Designing a minibinder against a bacterial ACT domain-containing protein

Target sequence: MGDLEAGVVDLNILLANMKATLFAQNYVFASVQEAHKQAIGNYDFLGSFVEDEGLSLIMEAEVADKAGLPYNGVFKRISLQVHSSLEAVGLTAAISNVLASKGISANVVAACYHDHIFVPSPRAEEAKSLLEKLSKDAQCEK

Starting binder, 66 residues: GPNFTPAQRARHAEITAELREVKAKIRASSDAKERKYLERLFKFLKNVFALELGEEALERVLRELQ

Predicted complex (target, then binder):
Amino acid sequence: MGDLEAGVVDLNILLANMKATLFAQNYVFASVQEAHKQAIGNYDFLGSFVEDEGLSLIMEAEVADKAGLPYNGVFKRISLQVHSSLEAVGLTAAISNVLASKGISANVVAACYHDHIFVPSPRAEEAKSLLEKLSKDAQCEK
Amino acid sequence: GPNFTPAQRARHAEITAELREVKAKIRASSDAKERKYLERLFKFLKNVFALELGEEALERVLRELQ
Repeated sequence: MGDLEAGVVDLNILLANMKATLFAQNYVFASVQEAHKQAIGNYDFLGSFVEDEGLSLIMEAEVADKAGLPYNGVFKRISLQVHSSLEAVGLTAAISNVLASKGISANVVAACYHDHIFVPSPRAEEAKSLLEKLSKDAQCEK
Repeated sequence: GPNFTPAQRARHAEITAELREVKAKIRASSDAKERKYLERLFKFLKNVFALELGEEALERVLRELQ
């Protein structure tokens, strides 16, 4: 009766327990045309996504520079140490809303175990602080 | 070069055309951000060419583009 294990995840519990880890590496988003995808095998990347325009890549800026891959903007990665469900409702929205309220662009990748948030490198510490405040506020609302 | 397969010759033509197009865009660009993007793309295409077709062939193409 009080245990809601049947796929319902309380947003406030997720927010209250999330911990933000800010990584030191710089990341970029790049794209490689289908005709040139063979060349990517020589370089490490964090993630990829197939699009009609080519293979989108998330990779360290250093690696992209070595490869010569063009990109726009440099980002930092913040990982949320809460074990999110891909079916959780509202977590991404809450994160995006708080960052948007301060004009911070956010790219959210919902991975198998964690959400990863990519923000412009100059705004990374501010973004981390906003997420920590969001979590602290959720703890106070119990 | 002398021993390229038909597939390699097709790639040579394709990547050479891309190198030429990007170089022309760099020369025409008046936007520093766009030029930086195009210069990176040019570097990437050179890396792809060298990987598939070799450094000597790349050097010949680059001389022809200038």

All complex structures here are predictions, and every effect on binding is judged from those models rather than measured.

1. The first candidate puts R11N and L51I into the starting binder, our initial template (the best design so far). Binder R11, in helix 1, hydrogen-bonds to target H36 and the backbone of A35, while L51, in helix 2, rests against target A39. Introduce the pair and what you get is a decline in predicted binding, so the template stays. N11 holds no steady contact, and I51 lies against target N42 instead. Asparagine is probably too short to stand in for arginine, although either replacement could contribute to the loss.

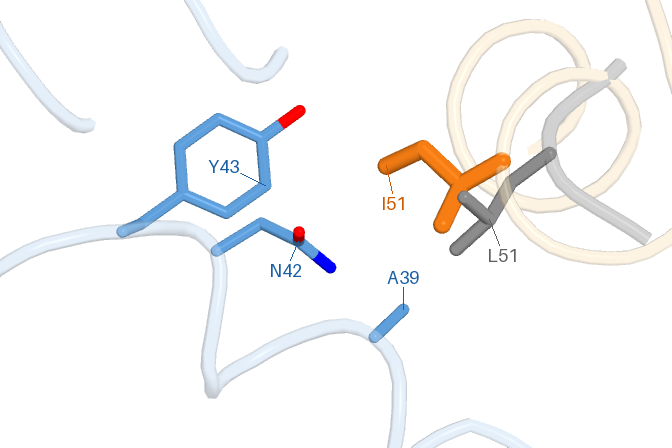
L51I near target A39, N42 and Y43, with the old side chain in gray, the new one in orange and target residues in blue. Only one of the repeated predictions is pictured each time, with dashes for its possible hydrogen bonds; some don't hold up in repeat predictions, and the text doesn't count them.

2. Next come I15W and E18L, both in helix 1. Binder I15 only grazes target H36, whereas E18 hydrogen-bonds to it. With these replacements, predicted binding weakens sharply. The binder cannot be placed reliably on the target, so there are no new contacts to read. Leucine cannot keep the hydrogen bond, and tryptophan may crowd the histidine, but this candidate does not separate the two effects.

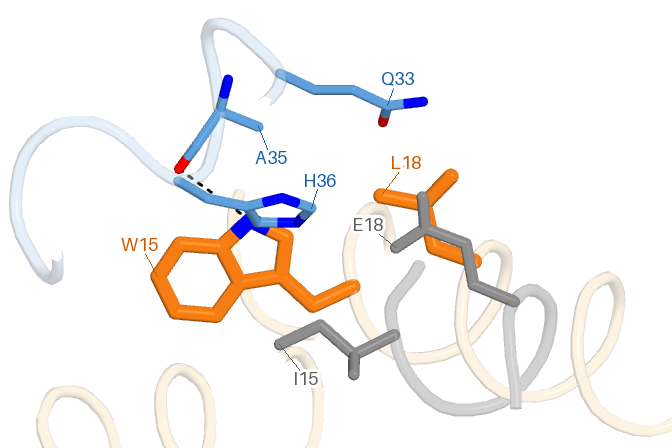
E18L and I15W with target Q33, A35 and H36.

3. This candidate combines I15A with Y37W. Binder I15 lies at the edge of target H36, and Y37, in helix 2, leans on target P70. Predicted affinity, with the template as reference, decreases. Again the model settles on no trustworthy arrangement. Alanine may remove support near H36, or the larger ring may fit poorly at P70; we cannot yet tell which.

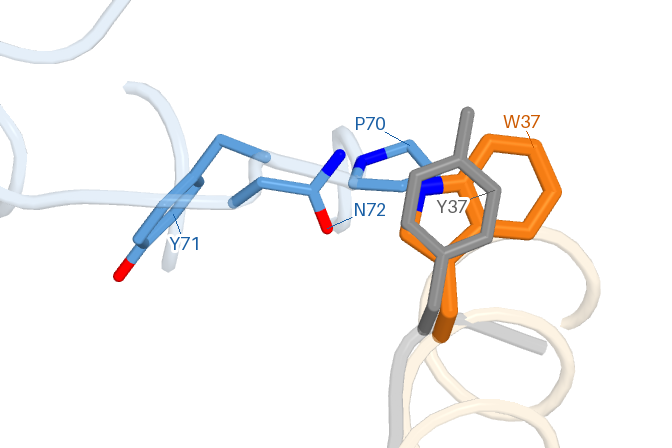
Y37W with target P70, Y71 and N72.

4. E18Y, made alone, changes the binder glutamate that hydrogen-bonds to target H36. As far as predicted binding goes, it is highly detrimental. The binder's placement becomes uncertain, and this time a single replacement is responsible. Tyrosine can form hydrogen bonds too, but its hydroxyl is uncharged and sits at the end of a rigid ring, so it probably cannot meet the histidine as a carboxylate does.

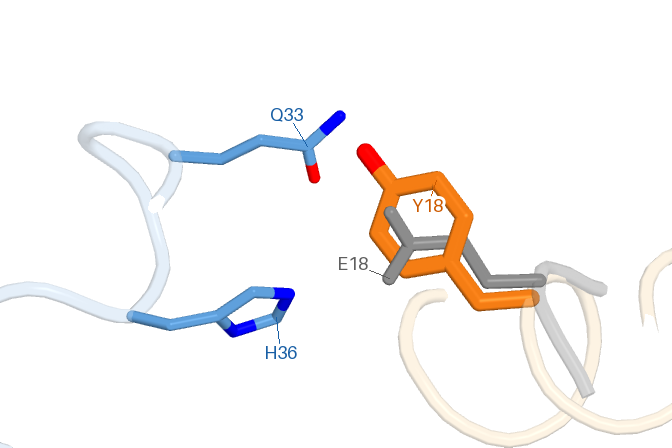
E18Y with target Q33 and H36.

5. R40S falls in helix 2, where binder R40 forms a salt bridge with target D65, lies against P70 and Y71, and hydrogen-bonds to Y71. With R40S, modelled binding comes out stronger than for the template, and this candidate takes its place. S40 retains only the contact with P70, so the contacts do not explain the gain. Perhaps a long, flexible arginine costs more to hold in place than its polar interactions repay. Notice that a salt bridge in a model need not be an asset.

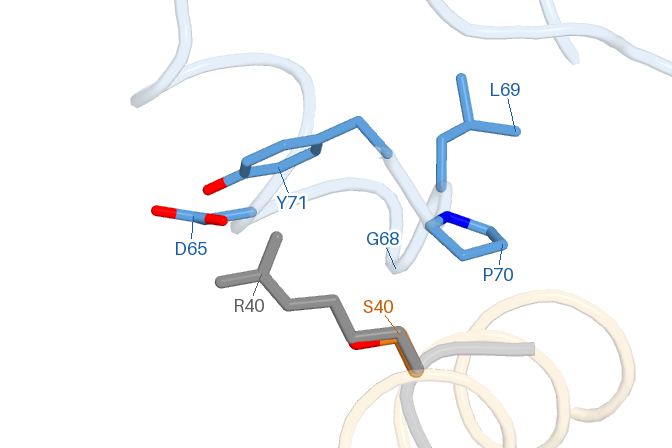
R40S with target D65, G68, L69, P70 and Y71.

6. Now we take E14I together with S40N. Binder E14, in helix 1, just brushes target A35, and S40 sits against P70. The predicted consequence is weakened binding, and the template keeps E14 and S40. N40 still touches P70, while I14 has no steady partner. The site beside the proline may prefer a small residue, or a hydrophobic side chain may be poorly placed at position 14, but the contacts do not decide the matter.

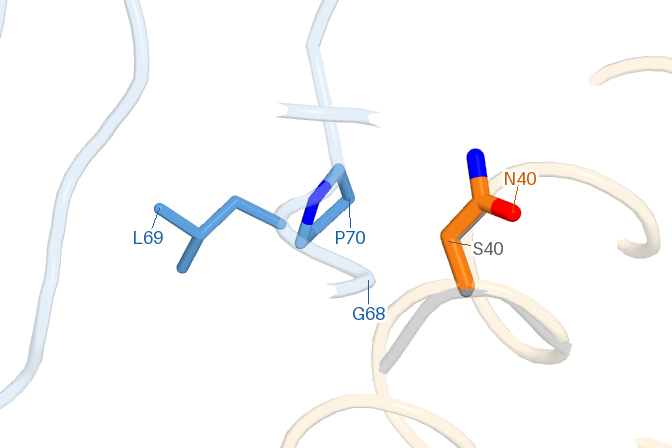
S40N with target G68, L69 and P70.

7. Here E18Y is paired with K43Q. Binder E18 hydrogen-bonds to target H36; K43, in helix 2, hydrogen-bonds to the backbone of target D65 and lies over G68. Introduce both and what you get is a steep decline in computed binding. No dependable complex emerges. Since E18Y alone did the same, it is probably sufficient here, and we learn little about glutamine at position 43.

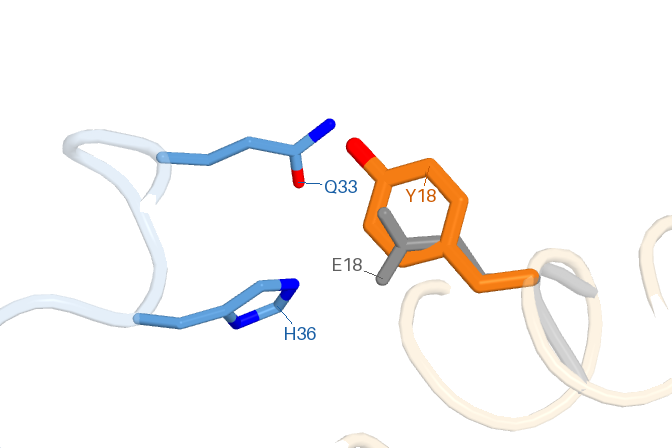
E18Y with target Q33 and H36, the candidate laid onto the template's pose.

8. Y37W returns, this time with K43L. Binder Y37 contacts target P70, and K43 contacts G68 and the backbone of D65. With this pair, predicted binding improves, and both replacements enter the template. W37 stays against P70, and L43 covers G68 without the hydrogen bond. A broad indole suits a proline ring, and leucine can lie close over a glycine, so better nonpolar packing is a plausible reason, though neither replacement can be credited separately. The result also casts suspicion on I15A in candidate 3, bearing in mind that the template has changed since then.

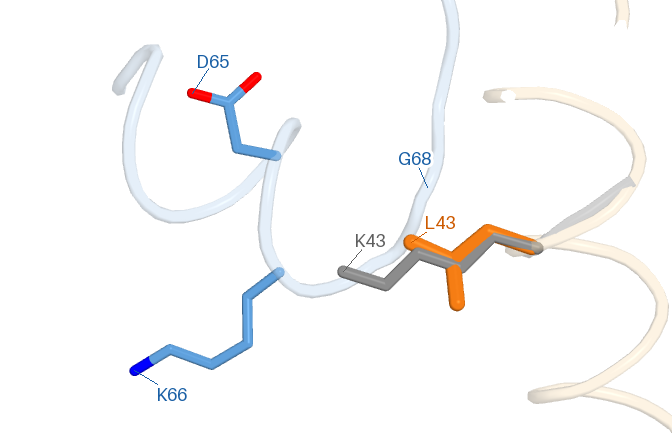
K43L with target D65, K66 and G68.

9. A17G changes a helix 1 residue of the binder that has no steady contact with the target. Predicted affinity is about maintained, and the template is left as it is. G17 makes no steady contact either. Glycine generally destabilizes helices, but any such cost does not show in the modelled binding.

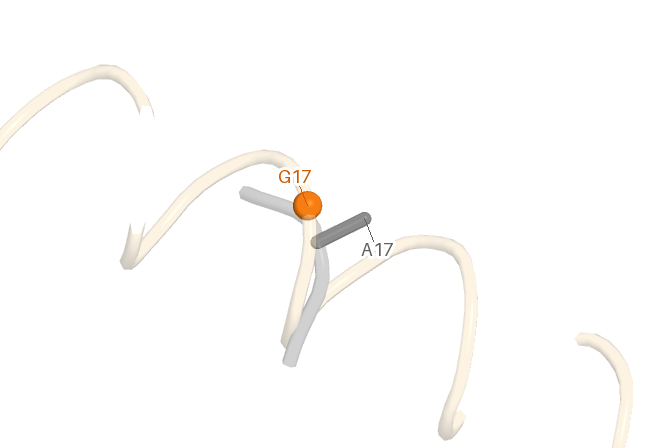
A17G, with no target residue close enough to be drawn.

10. L41F and F44L exchange residue types along helix 2. In the template, binder L41 only skims target G68 and P70, while F44 nestles among V32, H36, G68 and L69. For predicted binding, the exchange is strongly detrimental. L44 keeps G68 and L69 but loses V32 and H36, and F41 makes only glancing contact with Q33, H36, G68 and P70. Elsewhere, binder R11 loses its hydrogen bond to H36, and L51 shifts from target A39 to Q38. The likely reading is that leucine cannot span the site that F44 fills, and that a ring at position 41 does not compensate.

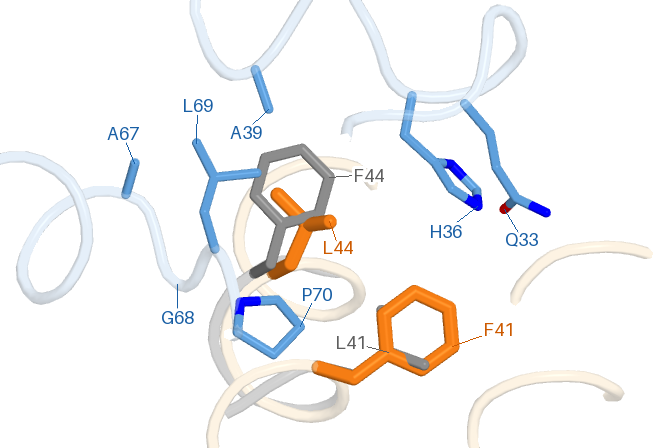
F44L and L41F with target Q33, H36, A39, A67, G68, L69 and P70.

11. E18R reverses the charge of the binder residue that hydrogen-bonds to target H36. With E18R, predicted binding comes out far weaker than for the template. The model finds no convincing way to seat the binder. Arginine donates hydrogen bonds where glutamate accepts them, which suggests, together with the leucine and tyrosine results, that H36 favors a well-placed, negatively charged acceptor.

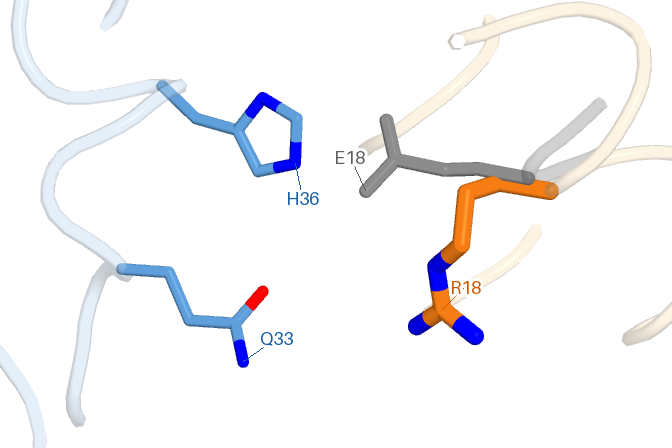
E18R with target Q33 and H36.

12. F44Y adds a hydroxyl to the binder ring that sits among target V32, H36, G68 and L69. The predicted consequence is greatly weakened binding. The docking is too uncertain to yield contacts. We can infer a snug, largely nonpolar site, in which a hydroxyl would clash or be buried without a partner. Leucine seems to offer too little here, and tyrosine too much.

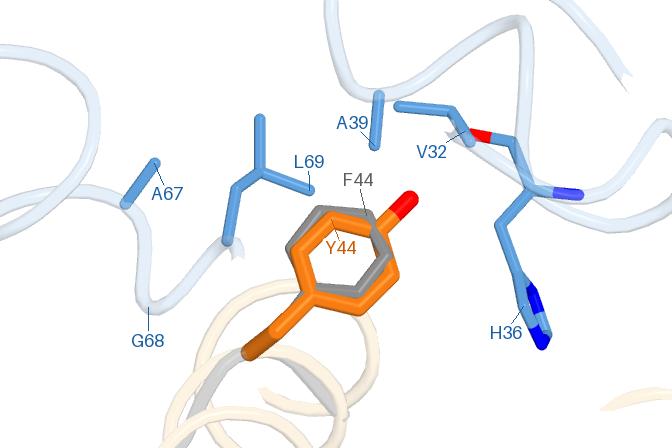
F44Y with target V32, H36, A39, A67, G68 and L69, the candidate laid onto the template's pose.

13. The next pair is L41E and L51A, both in helix 2. Binder L41 lightly touches target G68 and P70, and L51 rests on A39. Introduce these and what you get is an improvement in predicted binding, so both are carried forward. E41 now lies against P70, while A51 only grazes N42. Glutamate may offer its methylenes to the proline while its charge stays in water, and alanine may let the helix settle closer. Which replacement matters more remains open.

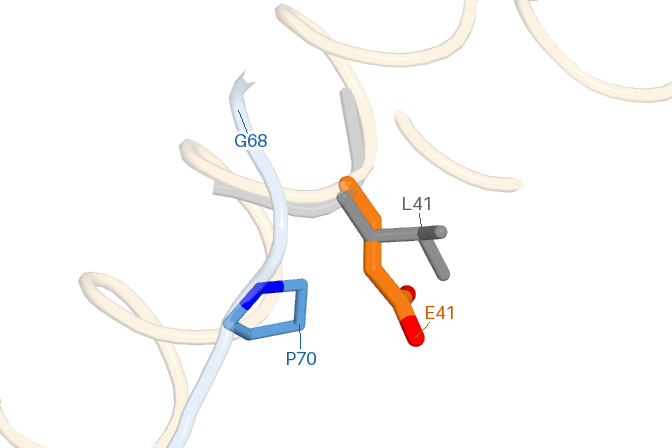
L41E with target G68 and P70.

14. This candidate carries R11L and K33R. Binder R11 hydrogen-bonds to target H36 and the backbone of A35; K33, in helix 2, has no steady partner. With the two replacements, computed binding weakens greatly. Neither L11 nor R33 holds a steady contact. Binder I15 and E18 now press against H36, and V48 against A39, yet these additions do not make up the loss. Because K33R is conservative and makes no steady contact, the missing R11 hydrogen bonds are the likelier cause.

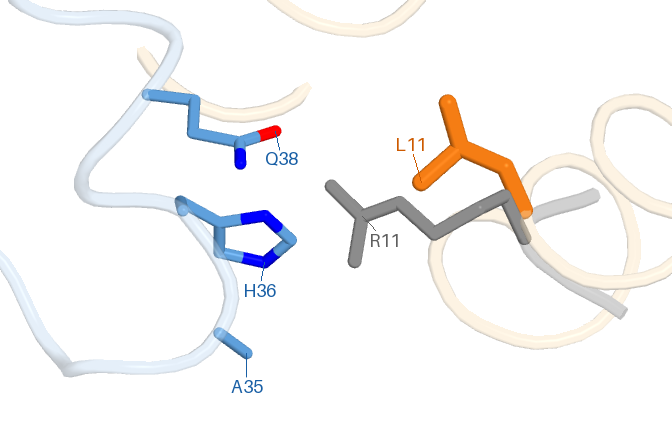
R11L with target A35, H36 and Q38.

15. Now R11Q accompanies E41M. Binder R11 is hydrogen-bonded to target A35 and H36, and E41 lies against P70. Predicted affinity, relative to the template, decreases markedly. M41 preserves the P70 contact, but Q11 engages nothing steadily, and binder I15 and E18 again press on H36. Asparagine, leucine and glutamine have all lost the contacts at position 11, which points to a need for arginine's reach and hydrogen-bond donors, although each came with a second replacement.

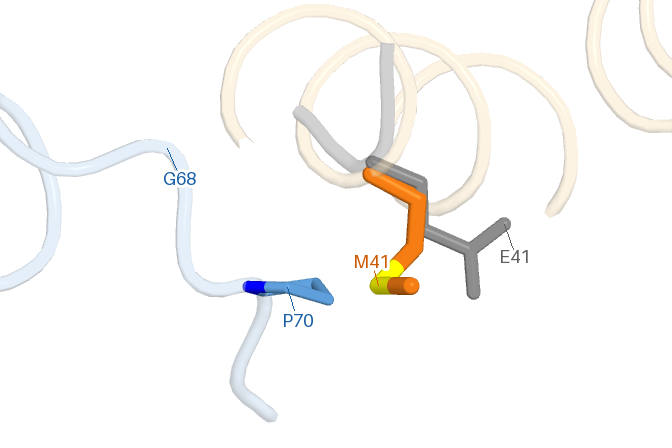
E41M with target G68 and P70.

16. N47M changes a binder residue in helix 2 that hydrogen-bonds to the backbone of target K66 and A67. As far as predicted binding goes, it is highly detrimental, and the template stands. The binder has no reliable position in the model. Methionine lacks the amide, so it would probably leave those backbone groups covered but unpaired.

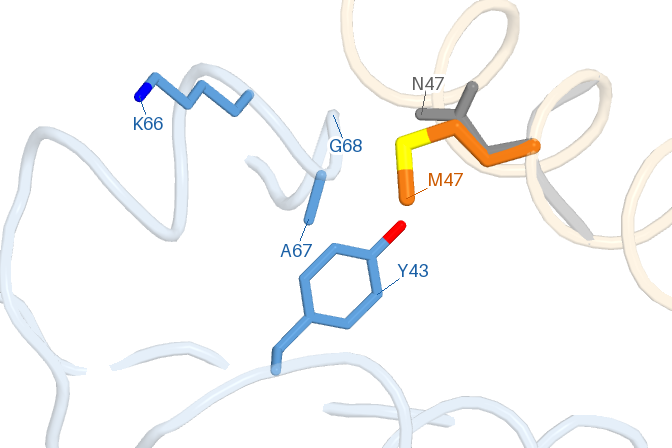
N47M with target Y43, K66, A67 and G68, the candidate laid onto the template's pose.

The best design overall is candidate 13, which carries Y37W, R40S, L41E, K43L and L51A. Its modelled interface is confident, and it is predicted to bind far better than the starting binder.

Final sequence: GPNFTPAQRARHAEITAELREVKAKIRASSDAKERKWLESEFLFLKNVFAAELGEEALERVLRELQ

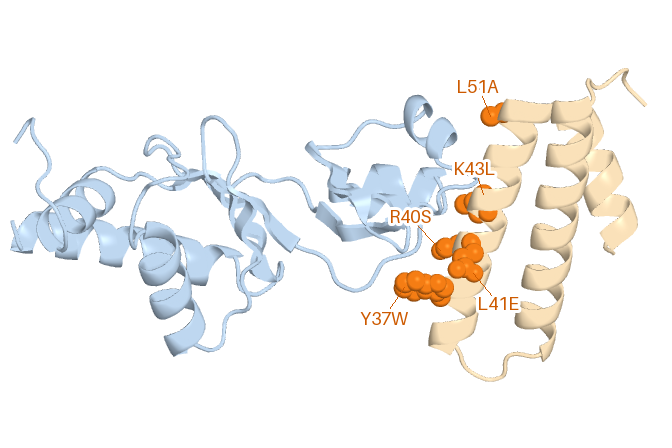
The whole final complex, with the target in pale blue, the binder in pale orange and the side chains that differ from the start as orange spheres.

The predictions favor a binder that surrounds target H36 and follows the stretch from K66 to N72. At H36, they favor glutamate at binder position 18 and arginine at 11, which also reaches the A35 backbone; L45 lies against the histidine too, but was never varied. Position 44 is best served by phenylalanine, which in the final model touches target V32, H36, A39, G68 and L69. Position 47 favors asparagine, whose amide pairs with the backbone of K66 and A67.

The gains come from helix 2. The favored combination has a broad W37 across target P70, Y71 and N72, a small S40 and an E41 against P70, a nonpolar L43 over G68, and a small A51. Of these, only serine at 40 was shown to help on its own. The predictions argue against restoring arginine at 40 for the sake of its salt bridge, shortening R11, giving up the carboxylate at 18, shrinking or hydroxylating F44, and trading the amide of N47 for a nonpolar side chain.